# An antibody Fv against an Acrobeloides nanus HMG box protein

Target, an HMG box domain-containing protein from Acrobeloides nanus (possibly a single domain of it): MTAKKSAKDSNAPKRPMSAYFFFVQDARPRLTQQGLKGPALLKASGVEWKELSPQQKAKFEVQAKDAKAKYEKEMAEYKAAK

Starting Fv: VH: QVQLTESGPGLVAPSQSLSITCTVSGFSLTYYSVHWVRQPPGKGLEWLVVIWSDGDTYYNSALKSRLSISKDNSKSQVFLKMNSLQTDDTAMYYCARSLGQFYWGQGTTLTVSS VL: DIELTQSPATLSVTPGDSVSLSCRASQSVDAIVHWYQQKSHESPRLLIKYAAAKDSGIPSRFSGSGSGTDFTLSINSVETEDFGMYFCQQRLSYRTTFGGGTKLEIK

Predicted starting complex, target first:
């Protein structure tokens, strides 16, 4: 068994959520009310996401862009403090 | 109001090709996916293909070699082509709008007969 | 492909009877099953989403249940307008399939 040099630093910024994952969070209350949970909810979300138009996806893509920008700023600060 | 209307040749000889048009109104093809589904007389529904709002497509693998789907967003039309028709391709052909669940057109009958 | 097997193929009943229609999947589809009604000379109509959630405007006598591989559509006190074909659909992935249908007819 090969020992790893180090584990991921727990103080490192967390990776930003994707546009799809923002959609999953937005759809979860409705899909839960309709009786879906766990893996089934994720699978239904994937089918719905593929059928969304570019206009319908746009707010989630803005959220993902903002999350990515925040991550990049935090990563730069984290690296500078090392 | 939302409408989907299928139009096609009605009667076609075996080995020839089918071309069916789905004309939609009350919604935009840039916002909704469209599926094709067929129903042989007195039998169940068989899904054929989807074209998504972004133009991407996905085919029933059993029929993929014979099927082609395309659309013209500006004309509000979706086109289905099927080659090498046989008598068991006789069916009602539906297009359906989708965001998760289907909203169906009225259907058009195809008879494949020698 | 995920096969959906509906049973019985035909169900003959008298108005007022309560019935259950079965849909069985060849592998788990979780709860991602929809039910449609198709009356004679009409297009299919959505009844039930995700196994159990009634679509807007669907009468209370309709209900759905199940998960995994076994699904049931129930009609409590069948009315004359309910006669026709009933189909289940799985949408676990982009490749969707339908059951063969159950014909509900007057006895």
């Amino acid at each position: 068994m090969t020992a790893k040099k180090s584990a991921k630093d727990s103080n490192a910024p967390k990776r930003p959520m994707s546009a799809y994952f923002f959609f999953v969070q937005d759809a979860r209350p409705r899909l839960t009310q309709q009786g879906l949970k766990g893996p089934a909810l994720l699978k239904a979300s994937g089918v719905e996401w593929k059928e969304l138009s570019p206009q319908q996806k746009a707010k989630f893509e803005v959220q993902a862009k903002d999350a990515k920008a925040k991550y990049e700023k935090e990563m730069a600060e984290y690296k500078a403090a090392k | 109001q939302v409408q989907l209307t299928e139009s096609g040749p009605g009667l076609v000889a075996p080995s020839q090709s089918l071309s069916i048009t789905c004309t939609v109104s009350g919604f935009s093809l840039t916002y909704y996916s469209v599926h094709w589904v067929r129903q042989p007389p007195g039998k169940g529904l068989e899904w054929l293909v989807v074209i998504w709002s972004d133009g991407d497509t996905y085919y029933n693998s059993a029929l993929k070699s014979r099927l082609s789907i395309s659309k013209d967003n500006s004309k509000s039309q979706v086109f289905l082509k099927m080659n090498s028709l046989q008598t068991d391709d006789t069916a009602m052909y539906y297009c359906a709008r989708s965001l998760g669940q289907f909203y169906w057109g009225q259907g058009t009958t195809l008879t494949v007969s020698s | 492909d995920i096969e959906l097997t509906q049973s019985p193929a035909t169900l003959s009943v008298t108005p007022g009877d309560s019935v259950s229609l079965s849909c069985r999947a060849s592998q788990s589809v979780d709860a991602i099953v929809h039910w449609y009604q198709q009356k004679s000379h009409e297009s299919p109509r959505l009844l039930i989403k995700y196994a159990a959630a009634k679509d807007s405007g669907i009468p209370s006598r309709f209900s759905g249940s199940g998960s995994g591989t076994d699904f049931t559509l129930s009609i409590n006190s069948v009315e004359t307008e309910d006669f026709g074909m009933y189909f289940c659909q799985q949408r676990l992935s982009y490749r969707t399939t339908f059951g063969g249908g159950t014909k509900l007819e007057i006895k």

The site was a mostly helical surface spanning target R30 to Q56. It mixed nonpolar residues, such as L31, L36, P39, A40 and A44, with charged ones, including K43, E48, K50 and E51. All structures and binding outcomes here came from prediction, and none was measured.

Binder residues are labeled heavy or light and numbered sequentially along each chain. Each mutant was built on the best design so far, called the parent, and compared with it. The starting Fv had no reliable placement on the target.

## Heavy CDR-H1 and CDR-H2 with the light-chain loops

Heavy W52D, light I32W and light R91I together ranked worse than the starting Fv. They replaced an aromatic ring in CDR-H2 with a small acid, added bulk to CDR-L1 and removed a positive charge from CDR-L3. Neither design could be placed with confidence, so contacts could not explain the decline, and the parent was kept.

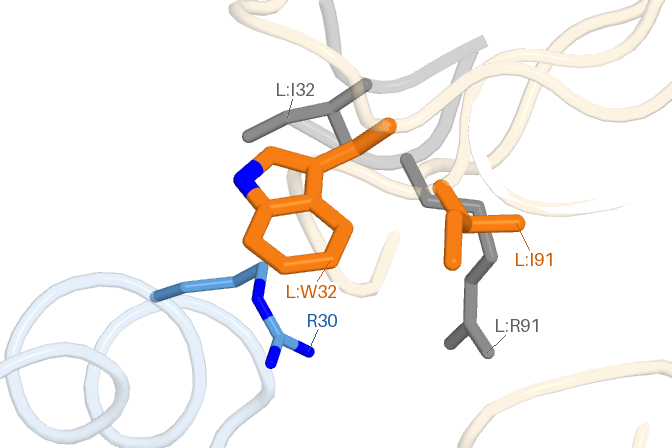
Light I32W and R91I near target R30, with the old binder laid onto the new pose, old side chains in gray, new ones in orange and target residues in blue. Dashes in these pictures mark polar contacts in a single prediction; a bond that most other predictions lack is treated as absent in the text.

Heavy Y31N left predicted affinity about the same. Trading this CDR-H1 ring for a small polar amide did not give the Fv a defined binding mode, and the substitution was set aside.

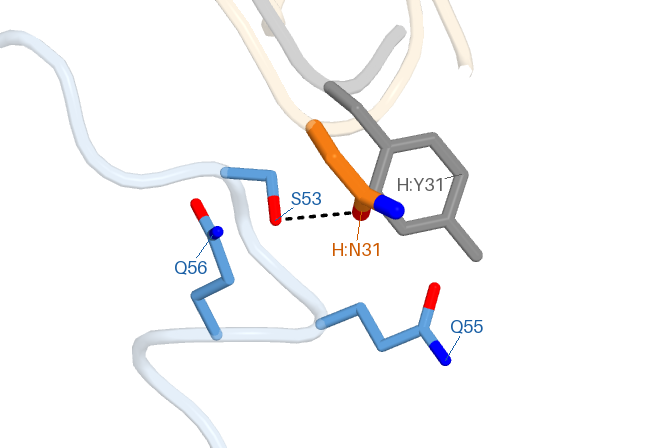
Heavy Y31N with target S53, Q55 and Q56.

Heavy S33A ranked about level with the parent. It removed a hydroxyl from CDR-H1, but with the complex still uncertain, the tie said little about what that group could do at an interface. Serine stayed.

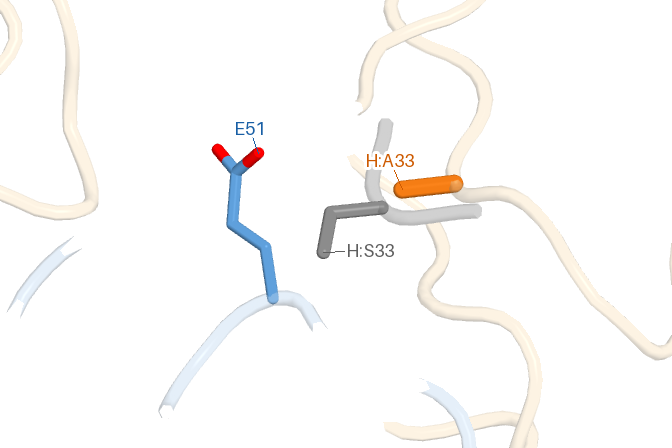
Heavy S33A beside target E51.

Heavy Y31N, heavy S53A and light D30L together outperformed the parent in silico, and all three were carried forward. The Fv now adopted a defined pose. Heavy A53 in CDR-H2 rested against target S53, while heavy N31 only grazed target E51, S53, Q55 and Q56. Light L30 in CDR-L1 lay against target P39, A40 and K43.

Leucine plausibly suited that patch better than aspartate, since proline, alanine and the stem of a lysine offer mostly hydrocarbon surface. Heavy Y31N had been neutral alone, which pointed to the other substitutions or to the combination, without separating their contributions.

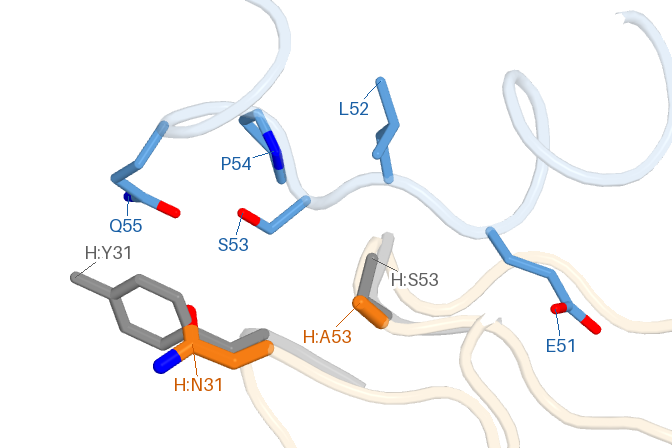
Heavy Y31N and S53A alongside target E51, L52, S53, P54 and Q55.

## Heavy CDR-H3 and the surrounding loops

Predicted affinity fell with heavy S98A, heavy G100N and light A53P. In the parent, target E51 took hydrogen bonds from heavy S98 and the backbone of heavy G100, and light A53 in CDR-L2 sat against target Q34. The mutant had no dependable pose and was dropped. Losing the serine hydroxyl may have cost a bond to the glutamate, and proline may have distorted CDR-L2, but no single substitution could be blamed.

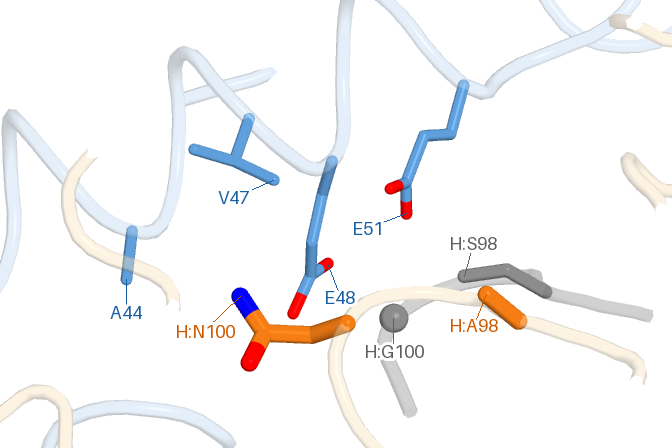
Heavy G100N and S98A with target A44, V47, E48 and E51.

The mutant carrying heavy D56E, heavy S98N and light A31F ranked far worse. Heavy D56 had formed a salt bridge with target K50, heavy S98 had bonded to target E51, and light A31 had lightly brushed target L36 and A40. No reliable pose remained. Both heavy substitutions kept polar chemistry but lengthened the side chain, which can spoil bonding geometry, and phenylalanine may have been too large for the alanine's space.

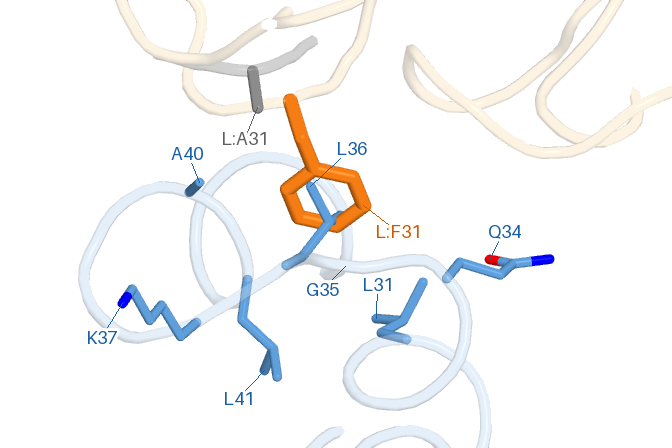
Light A31F, laid onto the earlier design's pose, among target L31, Q34, L36, A40 and L41.

## The light-chain face of the interface

Light S93P was computed to be unfavorable. This CDR-L3 serine had made only marginal contact with target V47, yet the mutant could not be placed confidently. So small a contact did not explain the result. Proline restricts the backbone and lacks an amide hydrogen, so a change in loop shape was one possibility.

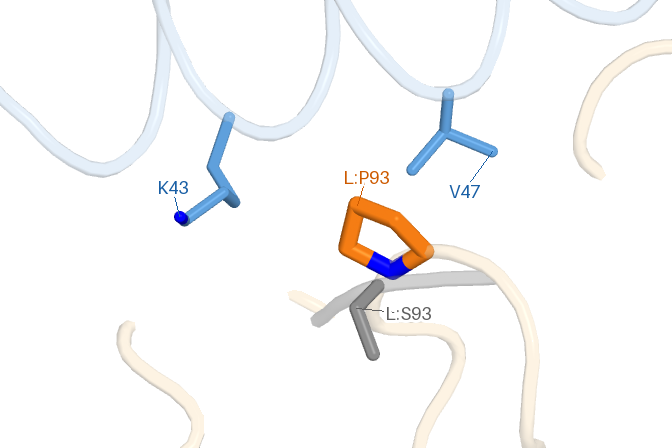
Light S93P near target K43 and V47.

With light Y50I, predicted affinity decreased. The CDR-L2 tyrosine had nestled against target L31, Q34, L36 and A44 and formed a hydrogen bond to target E48, whereas the mutant's placement was uncertain. Isoleucine kept the hydrophobic character but lacked the broad ring and the hydroxyl, suggesting that this patch needed more than a nonpolar side chain.

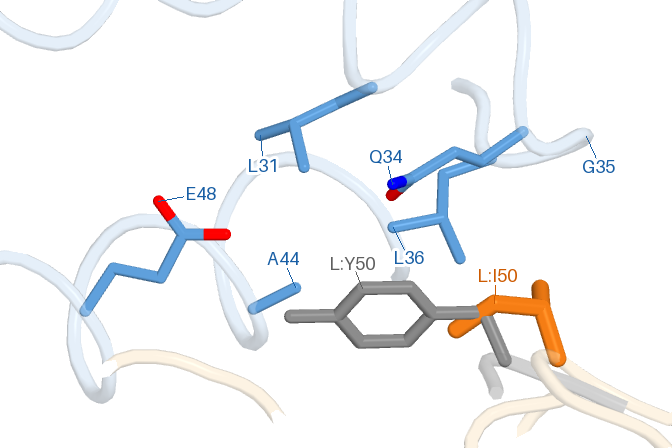
Light Y50I with target L31, Q34, L36, A44 and E48.

Light I32P underperformed the parent by a wide margin in silico. The CDR-L1 isoleucine had covered target A40, K43 and A44, neighbors on one face of a helix, and the defined pose disappeared with it. Proline probably covered that face less well and may also have bent the loop.

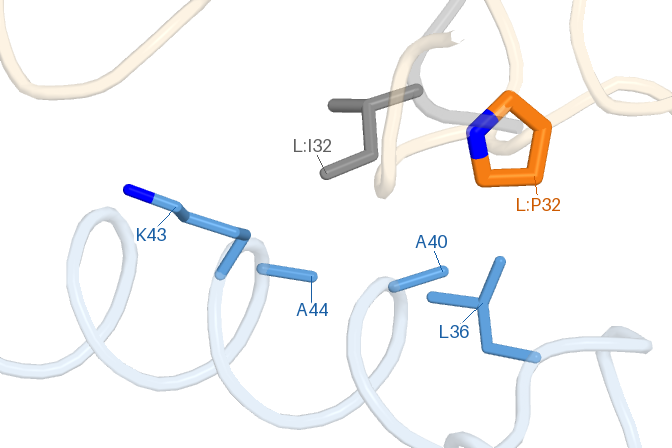
Light I32P, superimposed on the earlier design's pose, with target L36, A40, K43 and A44.

Light I32E made predicted affinity fall steeply. Glutamate might in principle have paired with target K43, but no convincing complex emerged. Burying a carboxylate against target A40 and A44 would strip away its water with little in return. Together with the proline result, this suggested a need for nonpolar bulk at light position 32.

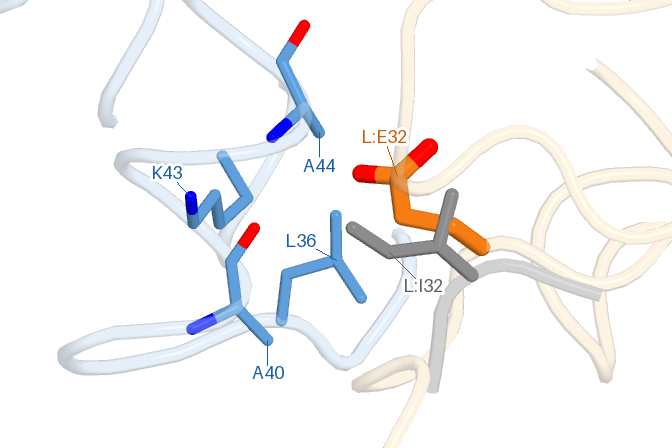
Light I32E, superimposed on the earlier design's pose, with target L36, A40, K43 and A44.

Combining heavy N31L, light Y50N and light L92W was computed to be strongly unfavorable. Heavy N31 had made only glancing contacts, light L92 had leaned on target K43, and light Y50 had spanned the patch around target L31 and L36. The mutant lacked a trustworthy pose. Loss of the tyrosine was a likely contributor, given light Y50I, although the other substitutions may have added to it. None of the mutants in this section replaced the parent.

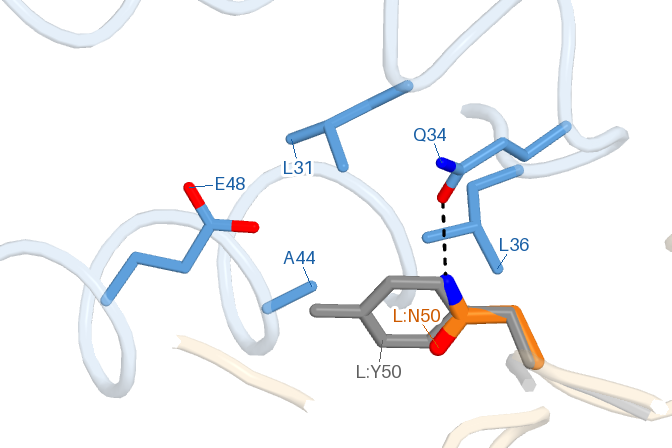
Light Y50N facing target L31, Q34, L36, A44 and E48.

## The loops around target K50 and E51

Heavy L99W produced no appreciable change in predicted affinity. The CDR-H3 leucine had contacted target E51 and L52. Tryptophan kept those contacts, reached target E48 and donated a hydrogen bond to its backbone. The added contacts brought no evident benefit, perhaps because accommodating the larger ring had its own cost, and leucine was retained.

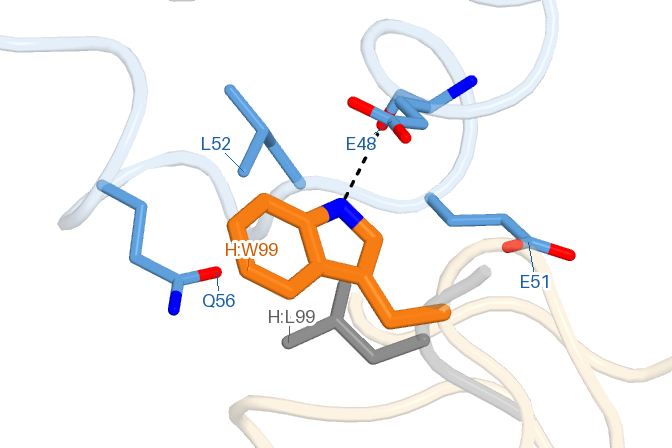
Heavy L99W with target E48, E51, L52 and Q56.

Predicted affinity rose with heavy W52F, which became the parent. Phenylalanine in CDR-H2 lay against target K50 and E51, as tryptophan had, while a hydrogen bond from heavy H35 to target E51 was lost. The contacts therefore did not account for the gain, though the smaller ring may have fitted more easily against these long side chains.

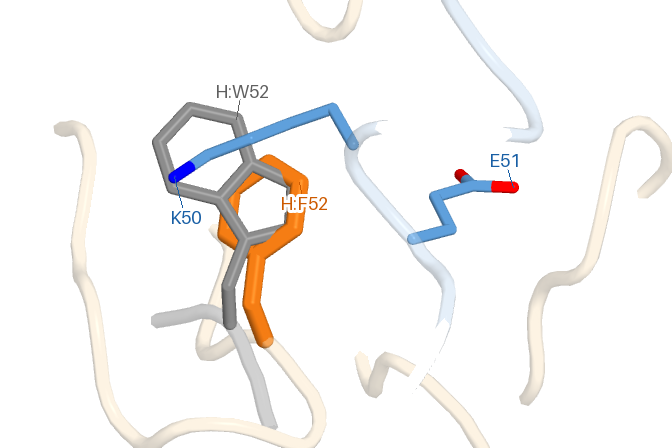
Heavy W52F beside target K50 and E51.

Heavy L99I, light Y50I and light S93G together ranked far worse and were discarded. In the parent, heavy L99 had touched target E51, light S93 had no persistent partner, and light Y50 still held its nonpolar patch and its bond to target E48. The mutant had no well-defined binding mode. Light Y50I had already been unfavorable alone, and branching near the CDR-H3 backbone or extra flexibility in CDR-L3 may have compounded it.

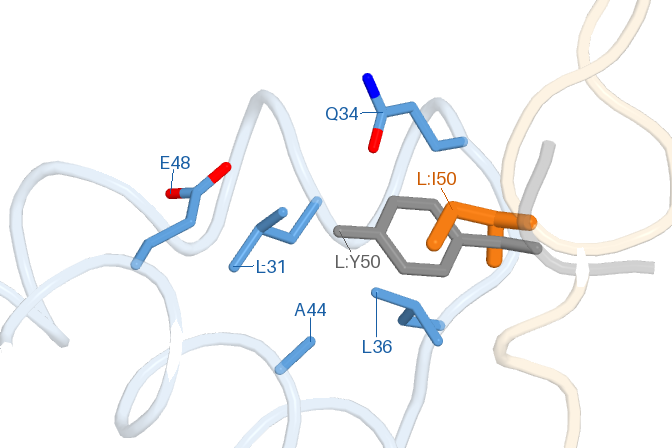
Light Y50I among target L31, Q34, L36, A44 and E48.

Heavy V34M, light L92S and light R95S were computed to be favorable as a set and were carried forward. Light position 92 gave up its packing against target K43 for a faint contact with target V47. Neither heavy position 34 nor light position 95 touched the target consistently, before or after.

The new contacts appeared at neighboring residues. Heavy S33 settled against target E51, and light S93 met target K50 and hydrogen-bonded to the backbone of target G46. The benefit may thus have been indirect, through loop repositioning or less positive charge on a loop facing target lysines, but no substitution was tested alone.

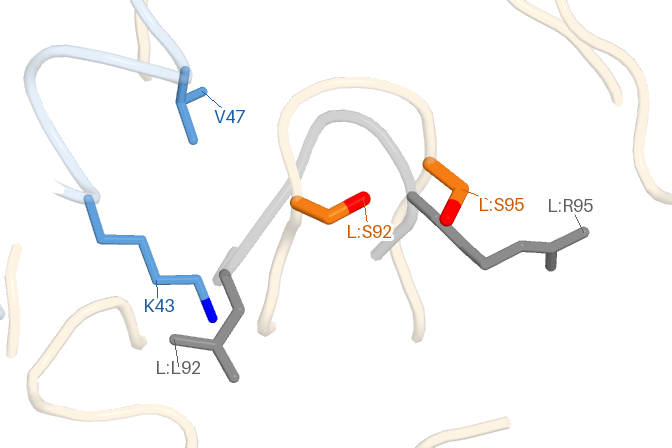
Light L92S and R95S with target K43 and V47.

Heavy G100R increased predicted affinity and was adopted. Arginine preserved the backbone hydrogen bond to target E51 and added packing against target E48, although it also brought a positive charge close to target R30. Elsewhere, heavy S33 went from packing against target E51 to hydrogen bonding with it, heavy D54 exchanged its contact with target P54 for a salt bridge to target K50, and heavy D56 gained packing against that lysine. Light S93 lost its bond to target G46. The extra packing and the polar contacts around K50 and E51 seemingly outweighed both the losses and any repulsion.

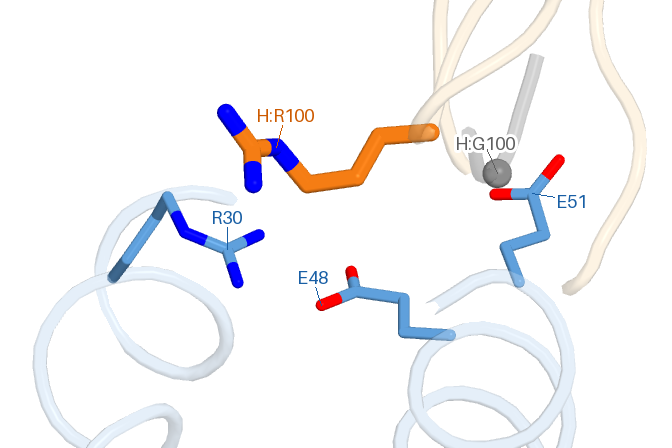
Heavy G100R with target R30, E48 and E51.

Heavy F52Y ranked about the same as the parent. Either ring rested on target K50 and E51, and in the mutant heavy Y58 also reached K50. The added hydroxyl appeared to be tolerated without finding a hydrogen-bond partner on the target, and phenylalanine stayed.

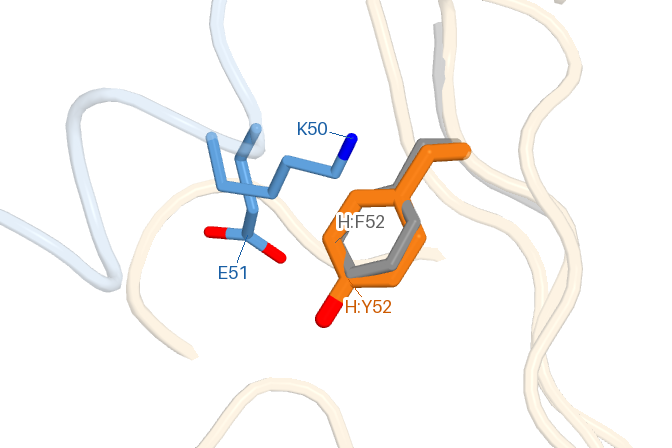
Heavy F52Y next to target K50 and E51.

The reversion heavy R100G, combined with light D55N and light S93P, underperformed in silico and was not kept. Glycine retained the backbone bond to target E51 and removed the charge near target R30, but lost the packing against target E48. Heavy D54 traded its salt bridge with target K50 for its earlier contact with target P54, and heavy D56 lost its packing against K50.

Light position 55 had no stable target contact in either form. Light P93 lay against target G46 and V47, so proline was compatible with a defined pose in this background, and light R91 also gained contact with V47. Undoing the gains of heavy G100R was a plausible cause of the decline, though the light substitutions could have contributed.

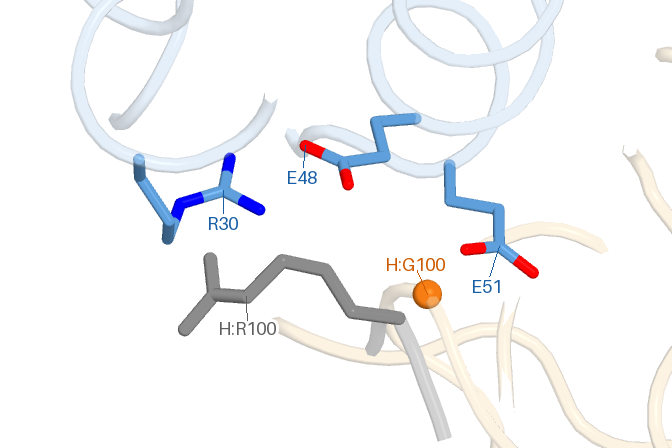
Heavy R100G with target R30, E48 and E51.

## The whole interface

The best design overall was the parent produced by heavy G100R: VH: QVQLTESGPGLVAPSQSLSITCTVSGFSLTNYSMHWVRQPPGKGLEWLVVIFADGDTYYNSALKSRLSISKDNSKSQVFLKMNSLQTDDTAMYYCARSLRQFYWGQGTTLTVSS VL: DIELTQSPATLSVTPGDSVSLSCRASQSVLAIVHWYQQKSHESPRLLIKYAAAKDSGIPSRFSGSGSGTDFTLSINSVETEDFGMYFCQQRSSYSTTFGGGTKLEIK

It carried heavy Y31N, V34M, W52F, S53A and G100R with light D30L, L92S and R95S. It ranked far better than the starting Fv, and its interface was predicted with confidence.

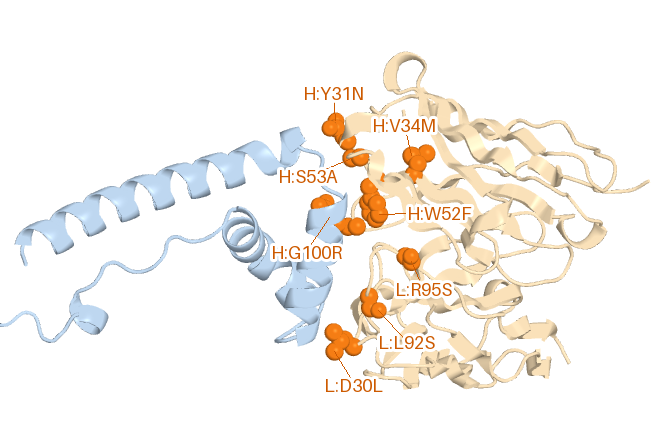
The final complex, with the target in pale blue, the binder in pale orange and side chains that differ from the start as orange spheres.

On the nonpolar part of the site, the predictions favored aliphatic side chains at light positions 30 and 32, covering target P39, A40, K43 and A44. They favored tyrosine at light position 50, against target L31, Q34, L36 and A44, with the small light A53 beside Q34.

On the charged part, they favored surrounding target E51 and K50 with complementary groups. E51 took hydrogen bonds from heavy S33, heavy S98 and the backbone of heavy R100, a salt bridge from light R91 and packing from heavy L99. K50 paired with heavy D54 and D56 and lay against light Y94. Phenylalanine or tyrosine at heavy position 52 covered both target residues, and arginine at heavy position 100 reached target E48. At the edge, heavy N31 hydrogen-bonded to target S53, with heavy A53 packed alongside.

The clearest things to avoid, according to the single mutants, were proline or glutamate at light position 32 and loss of the ring at light position 50. Proline at light position 93 was also disfavored. Changes to heavy S98, heavy D56 and light R91 appeared only in unfavorable combinations, making them less certain warnings. Bulk alone was not rewarded: tryptophan ranked no better than leucine at heavy position 99 and worse than phenylalanine at heavy position 52.